Researcher: The target is an ABM domain-containing protein from the Terrabacteria group: MRRMIARVWRGWASAEKADDYQRHYESDVAEHLRQVPGFRGARLLRRQDGDEVTFTSVTFFASMDDVRGFAGDDPEQAVLEDGARRALTRWEDRVAHHEVAVDLLL

The starting nanobody, numbered sequentially along its chain, is: EVQLVESGGGLVQAGGSLRLSCAASGFTFSDYVMGWYRQAPGKQRVVVASIDIGGSTDYPDSVKGRFTISRDNAKNTVYLQMNSLKPEDTAVYYCAKFGRDPPGSLHWGQGTQVTVSS

Predicted starting complex, target first:
Amino acid sequence: MRRMIARVWRGWASAEKADDYQRHYESDVAEHLRQVPGFRGARLLRRQDGDEVTFTSVTFFASMDDVRGFAGDDPEQAVLEDGARRALTRWEDRVAHHEVAVDLLL
Amino acid sequence: EVQLVESGGGLVQAGGSLRLSCAASGFTFSDYVMGWYRQAPGKQRVVVASIDIGGSTDYPDSVKGRFTISRDNAKNTVYLQMNSLKPEDTAVYYCAKFGRDPPGSLHWGQGTQVTVSS
Repeated sequence: MRRMIARVWRGWASAEKADDYQRHYESDVAEHLRQVPGFRGARLLRRQDGDEVTFTSVTFFASMDDVRGFAGDDPEQAVLEDGARRALTRWEDRVAHHEVAVDLLL
Repeated sequence: EVQLVESGGGLVQAGGSLRLSCAASGFTFSDYVMGWYRQAPGKQRVVVASIDIGGSTDYPDSVKGRFTISRDNAKNTVYLQMNSLKPEDTAVYYCAKFGRDPPGSLHWGQGTQVTVSS
């Protein structure tokens, strides 16, 4: 049995830029991801941390082969796009990949 | 700087075919998912094909079986073969580079007009 893969990455935005980053994700990212081969879903999590907002992006793929089709041969290397660089103050350099051990959704 | 230049659009009769090309520069082409989008007058821009780094493809139901995306990494070019065209396929077609982190950030070309007449 093949488990899905969760691709997990974090970035931090200033309080005044956080809603702009989230809106960009909501409007542009979701539509484009639907047609990425092997894409199985996404979650964007946010948490207020003082003057910053922490965003955790969780993107689900059917397999690590599909992750490599999306992110290339070094899938743990984060490659930030210009929009993210403008909205985020800092980010993780590495992307973590996890097997989804329990998949319980409503 | 990322540049995407579409070509191959035009006027075609319903049932006909067109092949679009997109020349890419300013980035390592082989490292990115590429796609084709279209925008009909008064409508939102929507994806019609994607091709990943390994050559795997995906399509929405509206064009599946009629449209085929391909890429030539040696020429930094992505193609869209459109067969069995319908009047509802009339739109400006855009080549796009998919961002990686966060996923889905895009760069667009200028677009090429496809008009399908009855």

Modeller: Every structure and outcome here is a computed prediction, with no binding measurements behind it.

Researcher: The first round makes S50→Y in the binder's CDR2. What happens?

Modeller: It is predicted to diminish binding severely, so the starting design remains our reference, the best design so far. Serine sits against target Q35 and hydrogen-bonds to its backbone. With tyrosine, no reliable binding arrangement emerges. A plausible reading is that the ring is too large to put its hydroxyl where serine's fits.

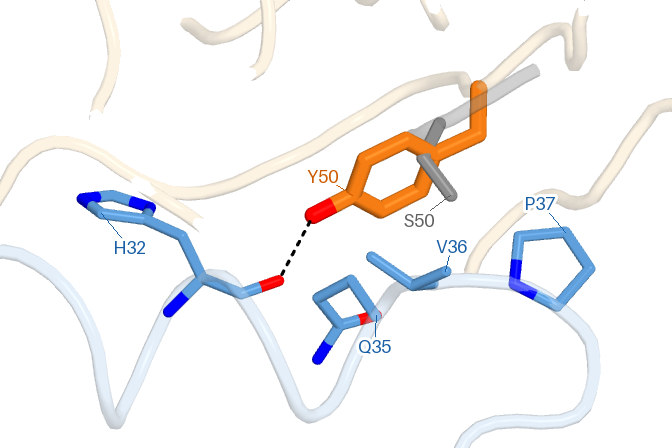
S50→Y near target H32, Q35, V36 and P37, with the old side chain gray, the new one orange and target residues blue. Here and below, any dashes link polar atoms that lie close in one sampled model; only those that persist from model to model count as bonds in the text.

Researcher: What about D52→N in CDR2 together with L106→A in CDR3?

Modeller: The pair scores above the reference, and both are carried forward. Asparagine removes a charge while still touching target P37 and G69, and the smaller alanine still reaches target H32. Binder V47, P102 and P103 gain contacts with target H32, W9 and V29, respectively. The binder may be settling more snugly, but this round alone cannot say which mutation is responsible.

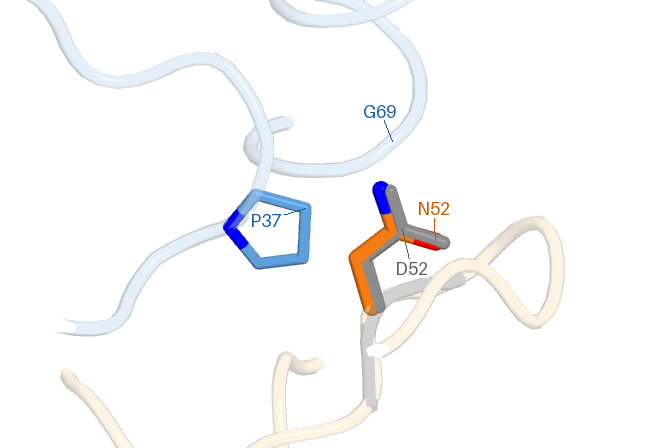
D52→N beside target P37 and G69.

Researcher: How does D101→L in CDR3 fare?

Modeller: It is predicted to be highly damaging and is dropped. Aspartate forms a salt bridge with target R7, touches A78 and hydrogen-bonds to the backbone of V79. The leucine variant cannot be placed on the target with confidence. Leucine offers neither charge nor side-chain hydrogen bonds, so the loop probably loses a polar anchor.

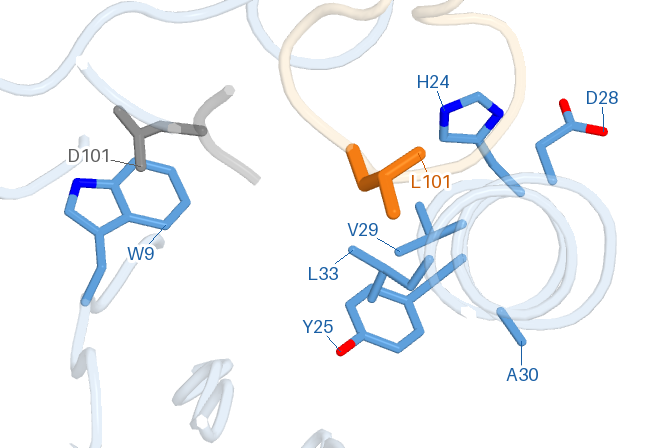
D101→L, with the variant overlaid on the earlier design's pose, near target W9, Y25, V29 and L33.

Researcher: And R100→W with S105→L, both in CDR3?

Modeller: Together they score far below the reference. Binder R100 lies against target A71 and V79 and hydrogen-bonds to the A71 backbone, while binder S105 only grazes target H24, H32 and E81. With larger hydrophobic residues at these positions, the modelled complex is too uncertain to interpret. Either mutation, or both, could be at fault.

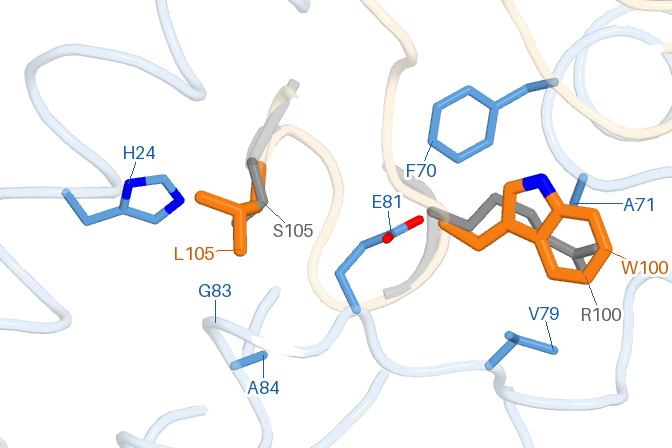
R100→W and S105→L with target H24, F70, A71, V79 and E81.

Researcher: What does the reversal N52→D do?

Modeller: It scores about level with the reference, so asparagine stays. Either residue rests against target P37 and G69. Elsewhere, binder V46 and S105 pick up target E31 and H24, while binder P103 loses target V29. This variant differs from the start only by L106→A, which suggests that the alanine supplies most of the earlier gain.

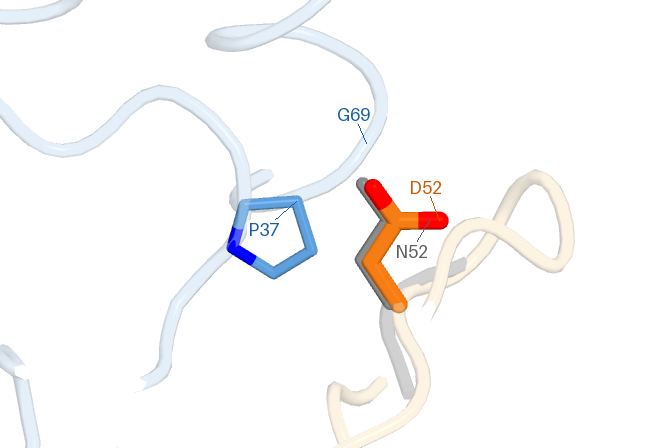
N52→D beside target P37 and G69.

Researcher: What comes of H107→K in CDR3?

Modeller: It is predicted to be tolerated, without a clear gain, and is not kept. Histidine just brushes target E81, whereas lysine makes a salt bridge with target D82. Charged groups must shed water to pair up, and that cost may cancel the attraction here.

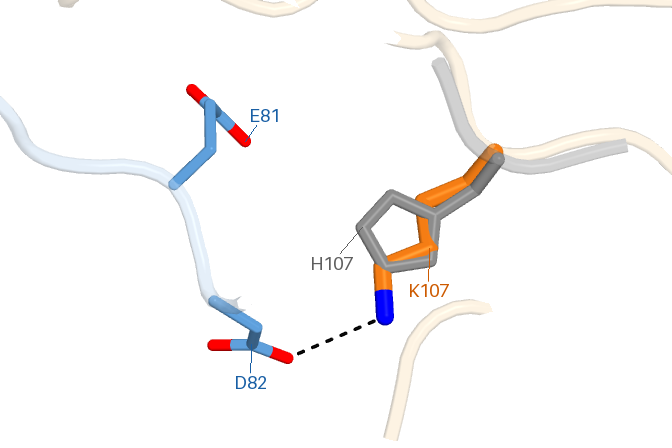
H107→K near target E81 and D82.

Researcher: And P103→G in the same loop?

Modeller: This is predicted to boost binding and joins the reference. Proline contacts target V29 and L33; glycine instead makes backbone hydrogen bonds with the backbone of target V79 and E81. Glycine has the amide hydrogen that proline lacks, and much more freedom to turn, which probably lets the loop realign. Binder D101 loses its backbone pairing with target V79 and gains a hydrogen bond to target T59, while binder P102 trades packing against target Y21 for a hydrogen bond.

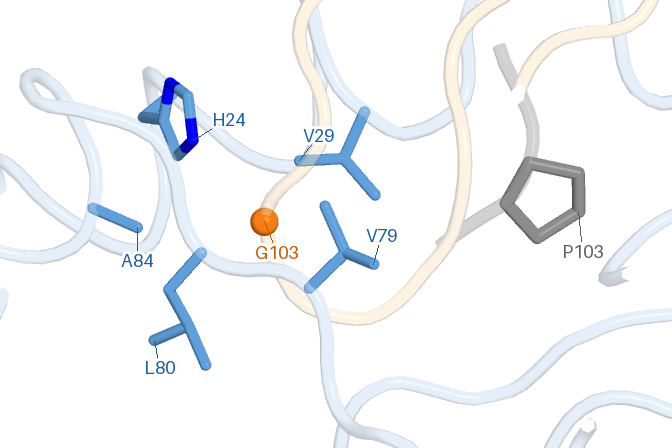
P103→G, with the old binder overlaid on the new pose, near target H24, V29, V79, L80 and A84.

Researcher: Back in CDR2, what is the effect of N52→S?

Modeller: The variant scores far below the reference. Asparagine touches target G69 and serine touches both G69 and P37, so the local contacts do not explain the drop. Farther away, binder G103 and G104 lose their backbone pairing with target V79, and binder R100 loses target F70. Perhaps the shape shared by asparagine and aspartate helps orient the whole binder.

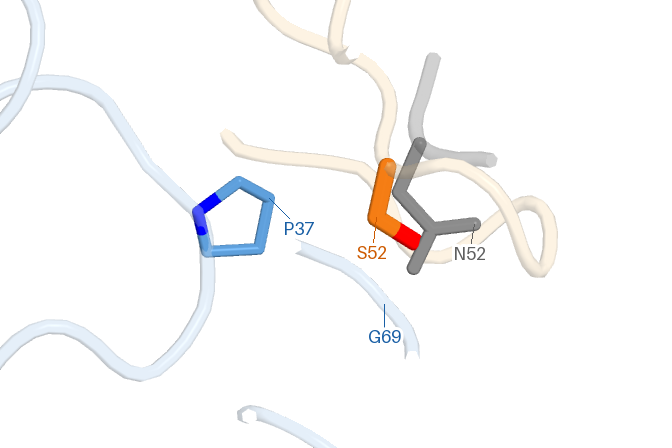
N52→S next to target P37 and G69.

Researcher: How about G99→A in CDR3?

Modeller: Predicted binding is essentially unchanged, and glycine stays. Both residues make only glancing contact with target D28, V29, H32 and F70. The backbones of binder G104 and A106 gain hydrogen bonds to target H24 and D28, while binder R100 loses target F70. There seems to be room for a methyl group, but little reward for it.

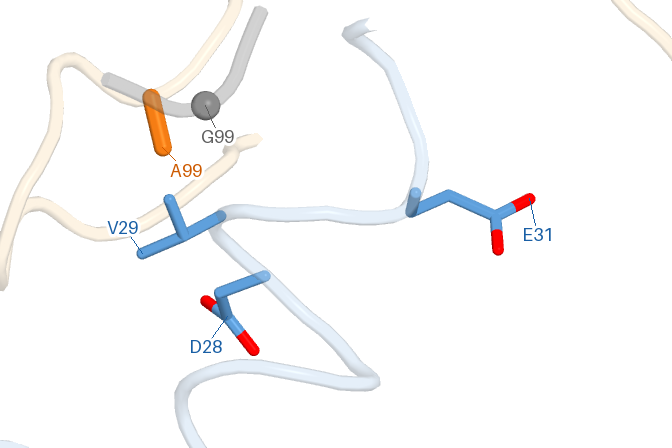
G99→A near target D28, V29 and E31.

Researcher: What happens next door with R100→T?

Modeller: That is predicted to diminish binding sharply. Arginine lies along target F70, A71 and V79 and hydrogen-bonds to the backbones of A71 and Q77. Threonine leaves the binder without a dependable placement. Short, branched and neutral, it probably cannot span that surface to reach the backbone carbonyls.

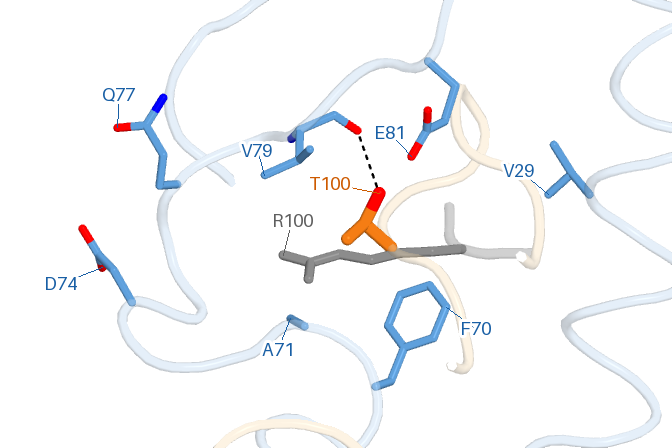
R100→T with target F70, A71, Q77 and V79.

Researcher: And D58→L in CDR2?

Modeller: It is predicted to be advantageous and is carried forward. Aspartate touches target P37, whereas leucine lies against target Q35. Binder A106 gains contact with target H32, although some interactions go, including the hydrogen bonds from binder Y37 to target H32 and from binder G103 to target V79. The proline ring and the glutamine's carbon chain may suit a nonpolar neighbour better than a carboxylate.

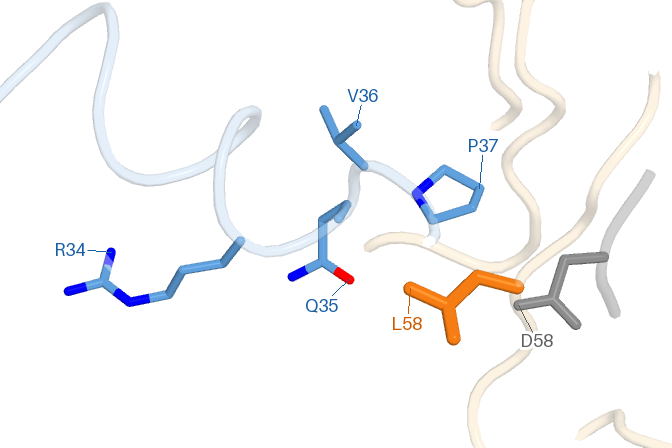
D58→L beside target R34, Q35, V36 and P37.

Researcher: What about the adjacent T57→V?

Modeller: It scores on a par with the reference and is not adopted. Threonine and valine are similar in shape, and each only skims target P37, so the hydroxyl appears to matter little to the interface.

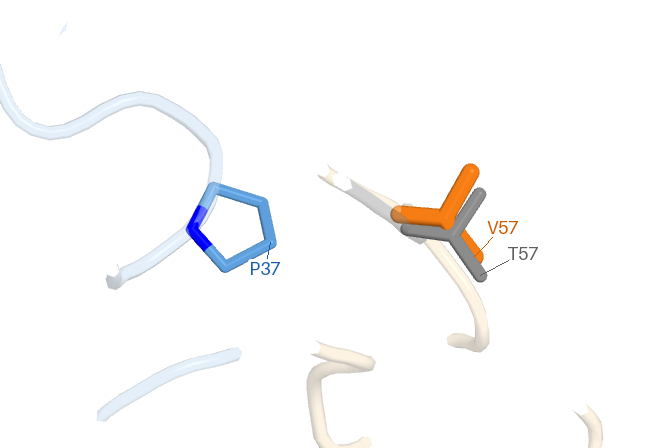
T57→V near target P37.

Researcher: How does R100→K in CDR3 compare?

Modeller: Lysine scores above the reference and is kept. It preserves arginine's contact with target V79 and hydrogen bond to the A71 backbone, and leans on F70 instead of A71. Binder Y37 also regains its hydrogen bond to target H32, and binder S56 meets target P37. Set beside the threonine and tryptophan variants, this suggests a preference for a long, flexible, positive side chain, with lysine's smaller tip perhaps fitting more easily.

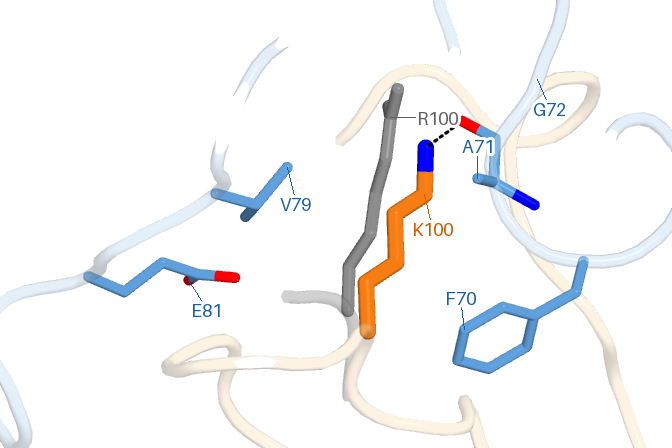
R100→K with target F70, A71, G72, V79 and E81.

Researcher: What does L58→Y do in CDR2?

Modeller: It is predicted to diminish binding, so leucine stays. In the current reference, leucine touches both target Q35 and P37. Tyrosine does too, but binder framework residue W108 loses contact with target H32. The larger ring may nudge the binder out of position.

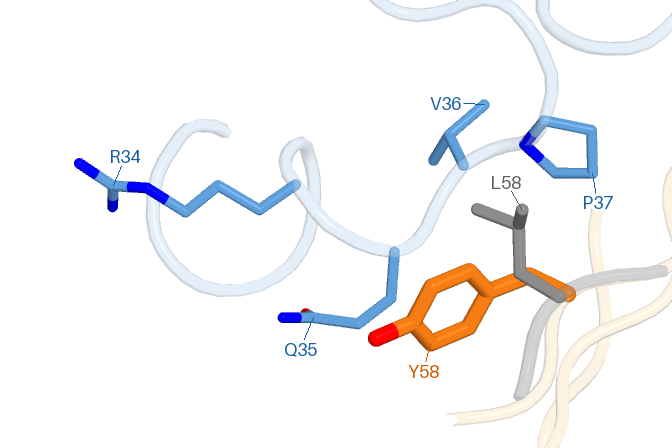
L58→Y beside target R34, Q35, V36 and P37.

Researcher: And Y32→R in CDR1 combined with G103→R in CDR3?

Modeller: The combination is predicted to be severely damaging. Binder Y32 hardly reaches target E81, while binder G103 pairs with the backbone of target V79 and E81. The double mutant yields no trustworthy complex. Replacing a closely fitted glycine with a large residue is the likelier cause, but neither mutation is tested alone.

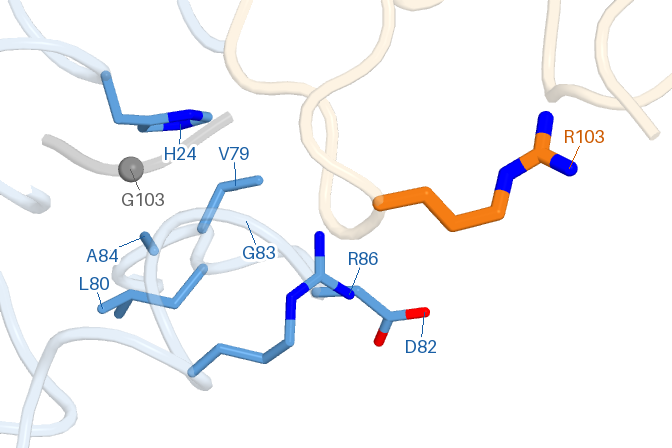
G103→R, with the variant overlaid on the earlier design's pose, near target H24, V79, L80 and R86.

Researcher: What is the result of F98→T in CDR3?

Modeller: It scores below the reference. Phenylalanine covers target H32, Q35 and V36, while threonine reaches only H32. Binder A106 gains contact with that histidine, but apparently cannot make up for the broad surface of the aromatic ring.

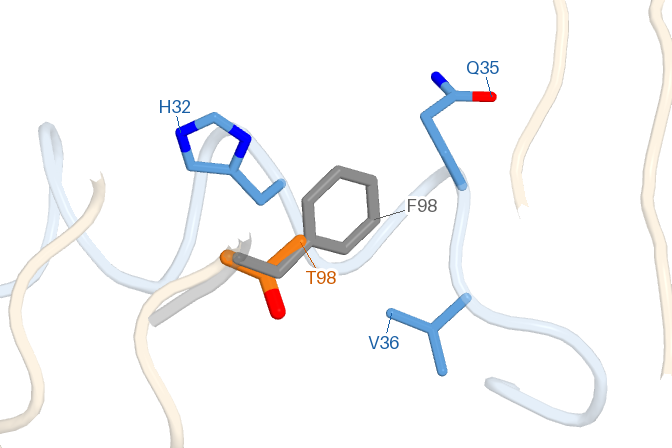
F98→T with target H32, Q35 and V36.

Researcher: How does G55→D in CDR2 fare?

Modeller: It is predicted to be tolerated, with no real change, and glycine is retained. Neither residue makes a consistent contact with the target, which probably explains why the added charge matters little. Binder A106 loses its backbone hydrogen bond to target D28 at no evident cost.

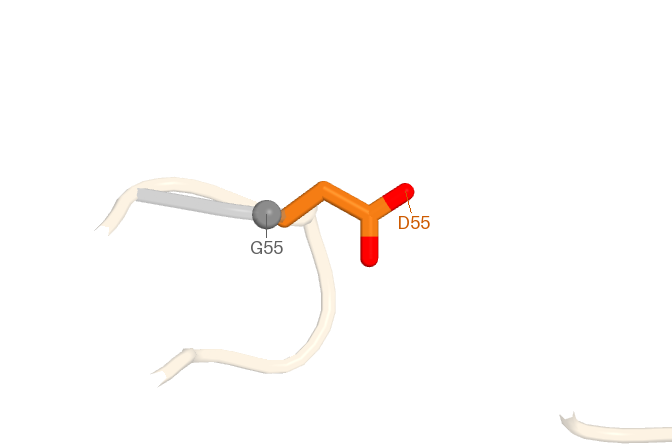
G55→D, with no target residue close enough to be drawn.

Researcher: And D101→Q in CDR3?

Modeller: Glutamine is predicted to be damaging, so aspartate stays. The salt bridge to target R7 and the hydrogen bond to target T59 disappear. Glutamine still touches target F70, adds L33 and bonds to R7 through its own backbone, while binder Y37 and A106 lose hydrogen bonds to target H32 and D28. Since leucine also fares badly here, the short, negatively charged side chain seems to be what counts.

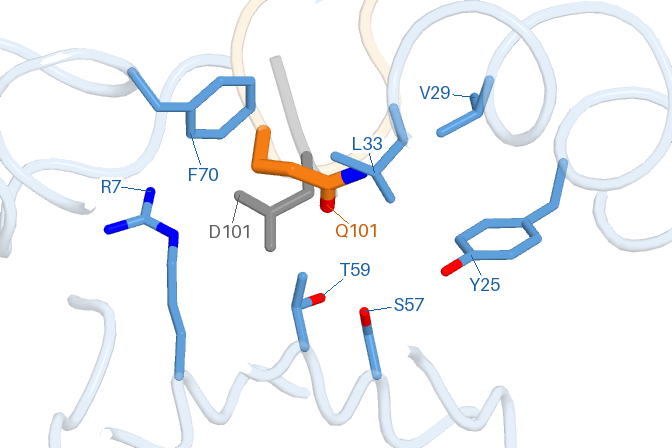
D101→Q among target R7, L33, T59 and F70.

Researcher: Which design comes out best overall?

Modeller: The one carrying D52→N, D58→L, R100→K, P103→G and L106→A. It scores far above the start, and its interface is predicted with confidence.

Its sequence is: EVQLVESGGGLVQAGGSLRLSCAASGFTFSDYVMGWYRQAPGKQRVVVASINIGGSTLYPDSVKGRFTISRDNAKNTVYLQMNSLKPEDTAVYYCAKFGKDPGGSAHWGQGTQVTVSS

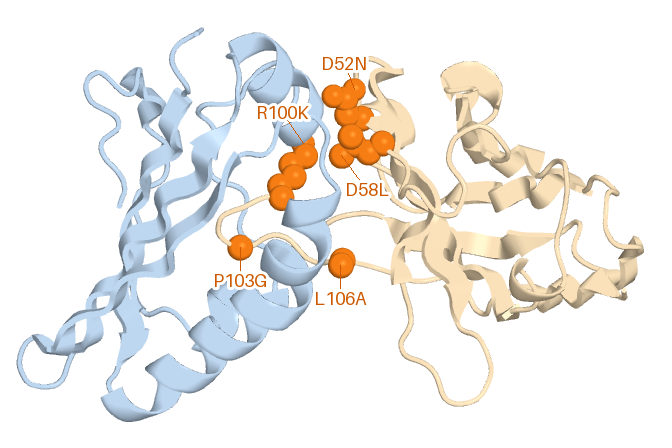
The whole final complex, with the target pale blue, the binder pale orange and side chains that differ from the start as orange spheres.

Researcher: What does this target want from a binder?

Modeller: The predictions favor a CDR3 that combines polar anchors with backbone pairing. That means aspartate at 101 for target R7 and T59, lysine at 100 reaching past target F70 and V79 to the A71 backbone, and glycine at 103 so the loop can pair with target V79 and E81. Phenylalanine at 98 covers target H32, Q35 and V36, with binder Y37 and W108 also meeting that histidine, and a small residue appears preferable at 106.

In CDR2, they favor serine at 50 for the backbone of target Q35, asparagine or probably aspartate at 52 by target G69, and a medium-sized hydrophobic residue at 58 against target Q35 and P37. The mutations at binder positions 55, 57, 99 and 107 make little difference. The changes to avoid are a bulky ring at 50 or in place of leucine at 58, shorter side chains at 52, 98 or 100, loss of the negative charge at 101 and, less certainly, a large residue at 103.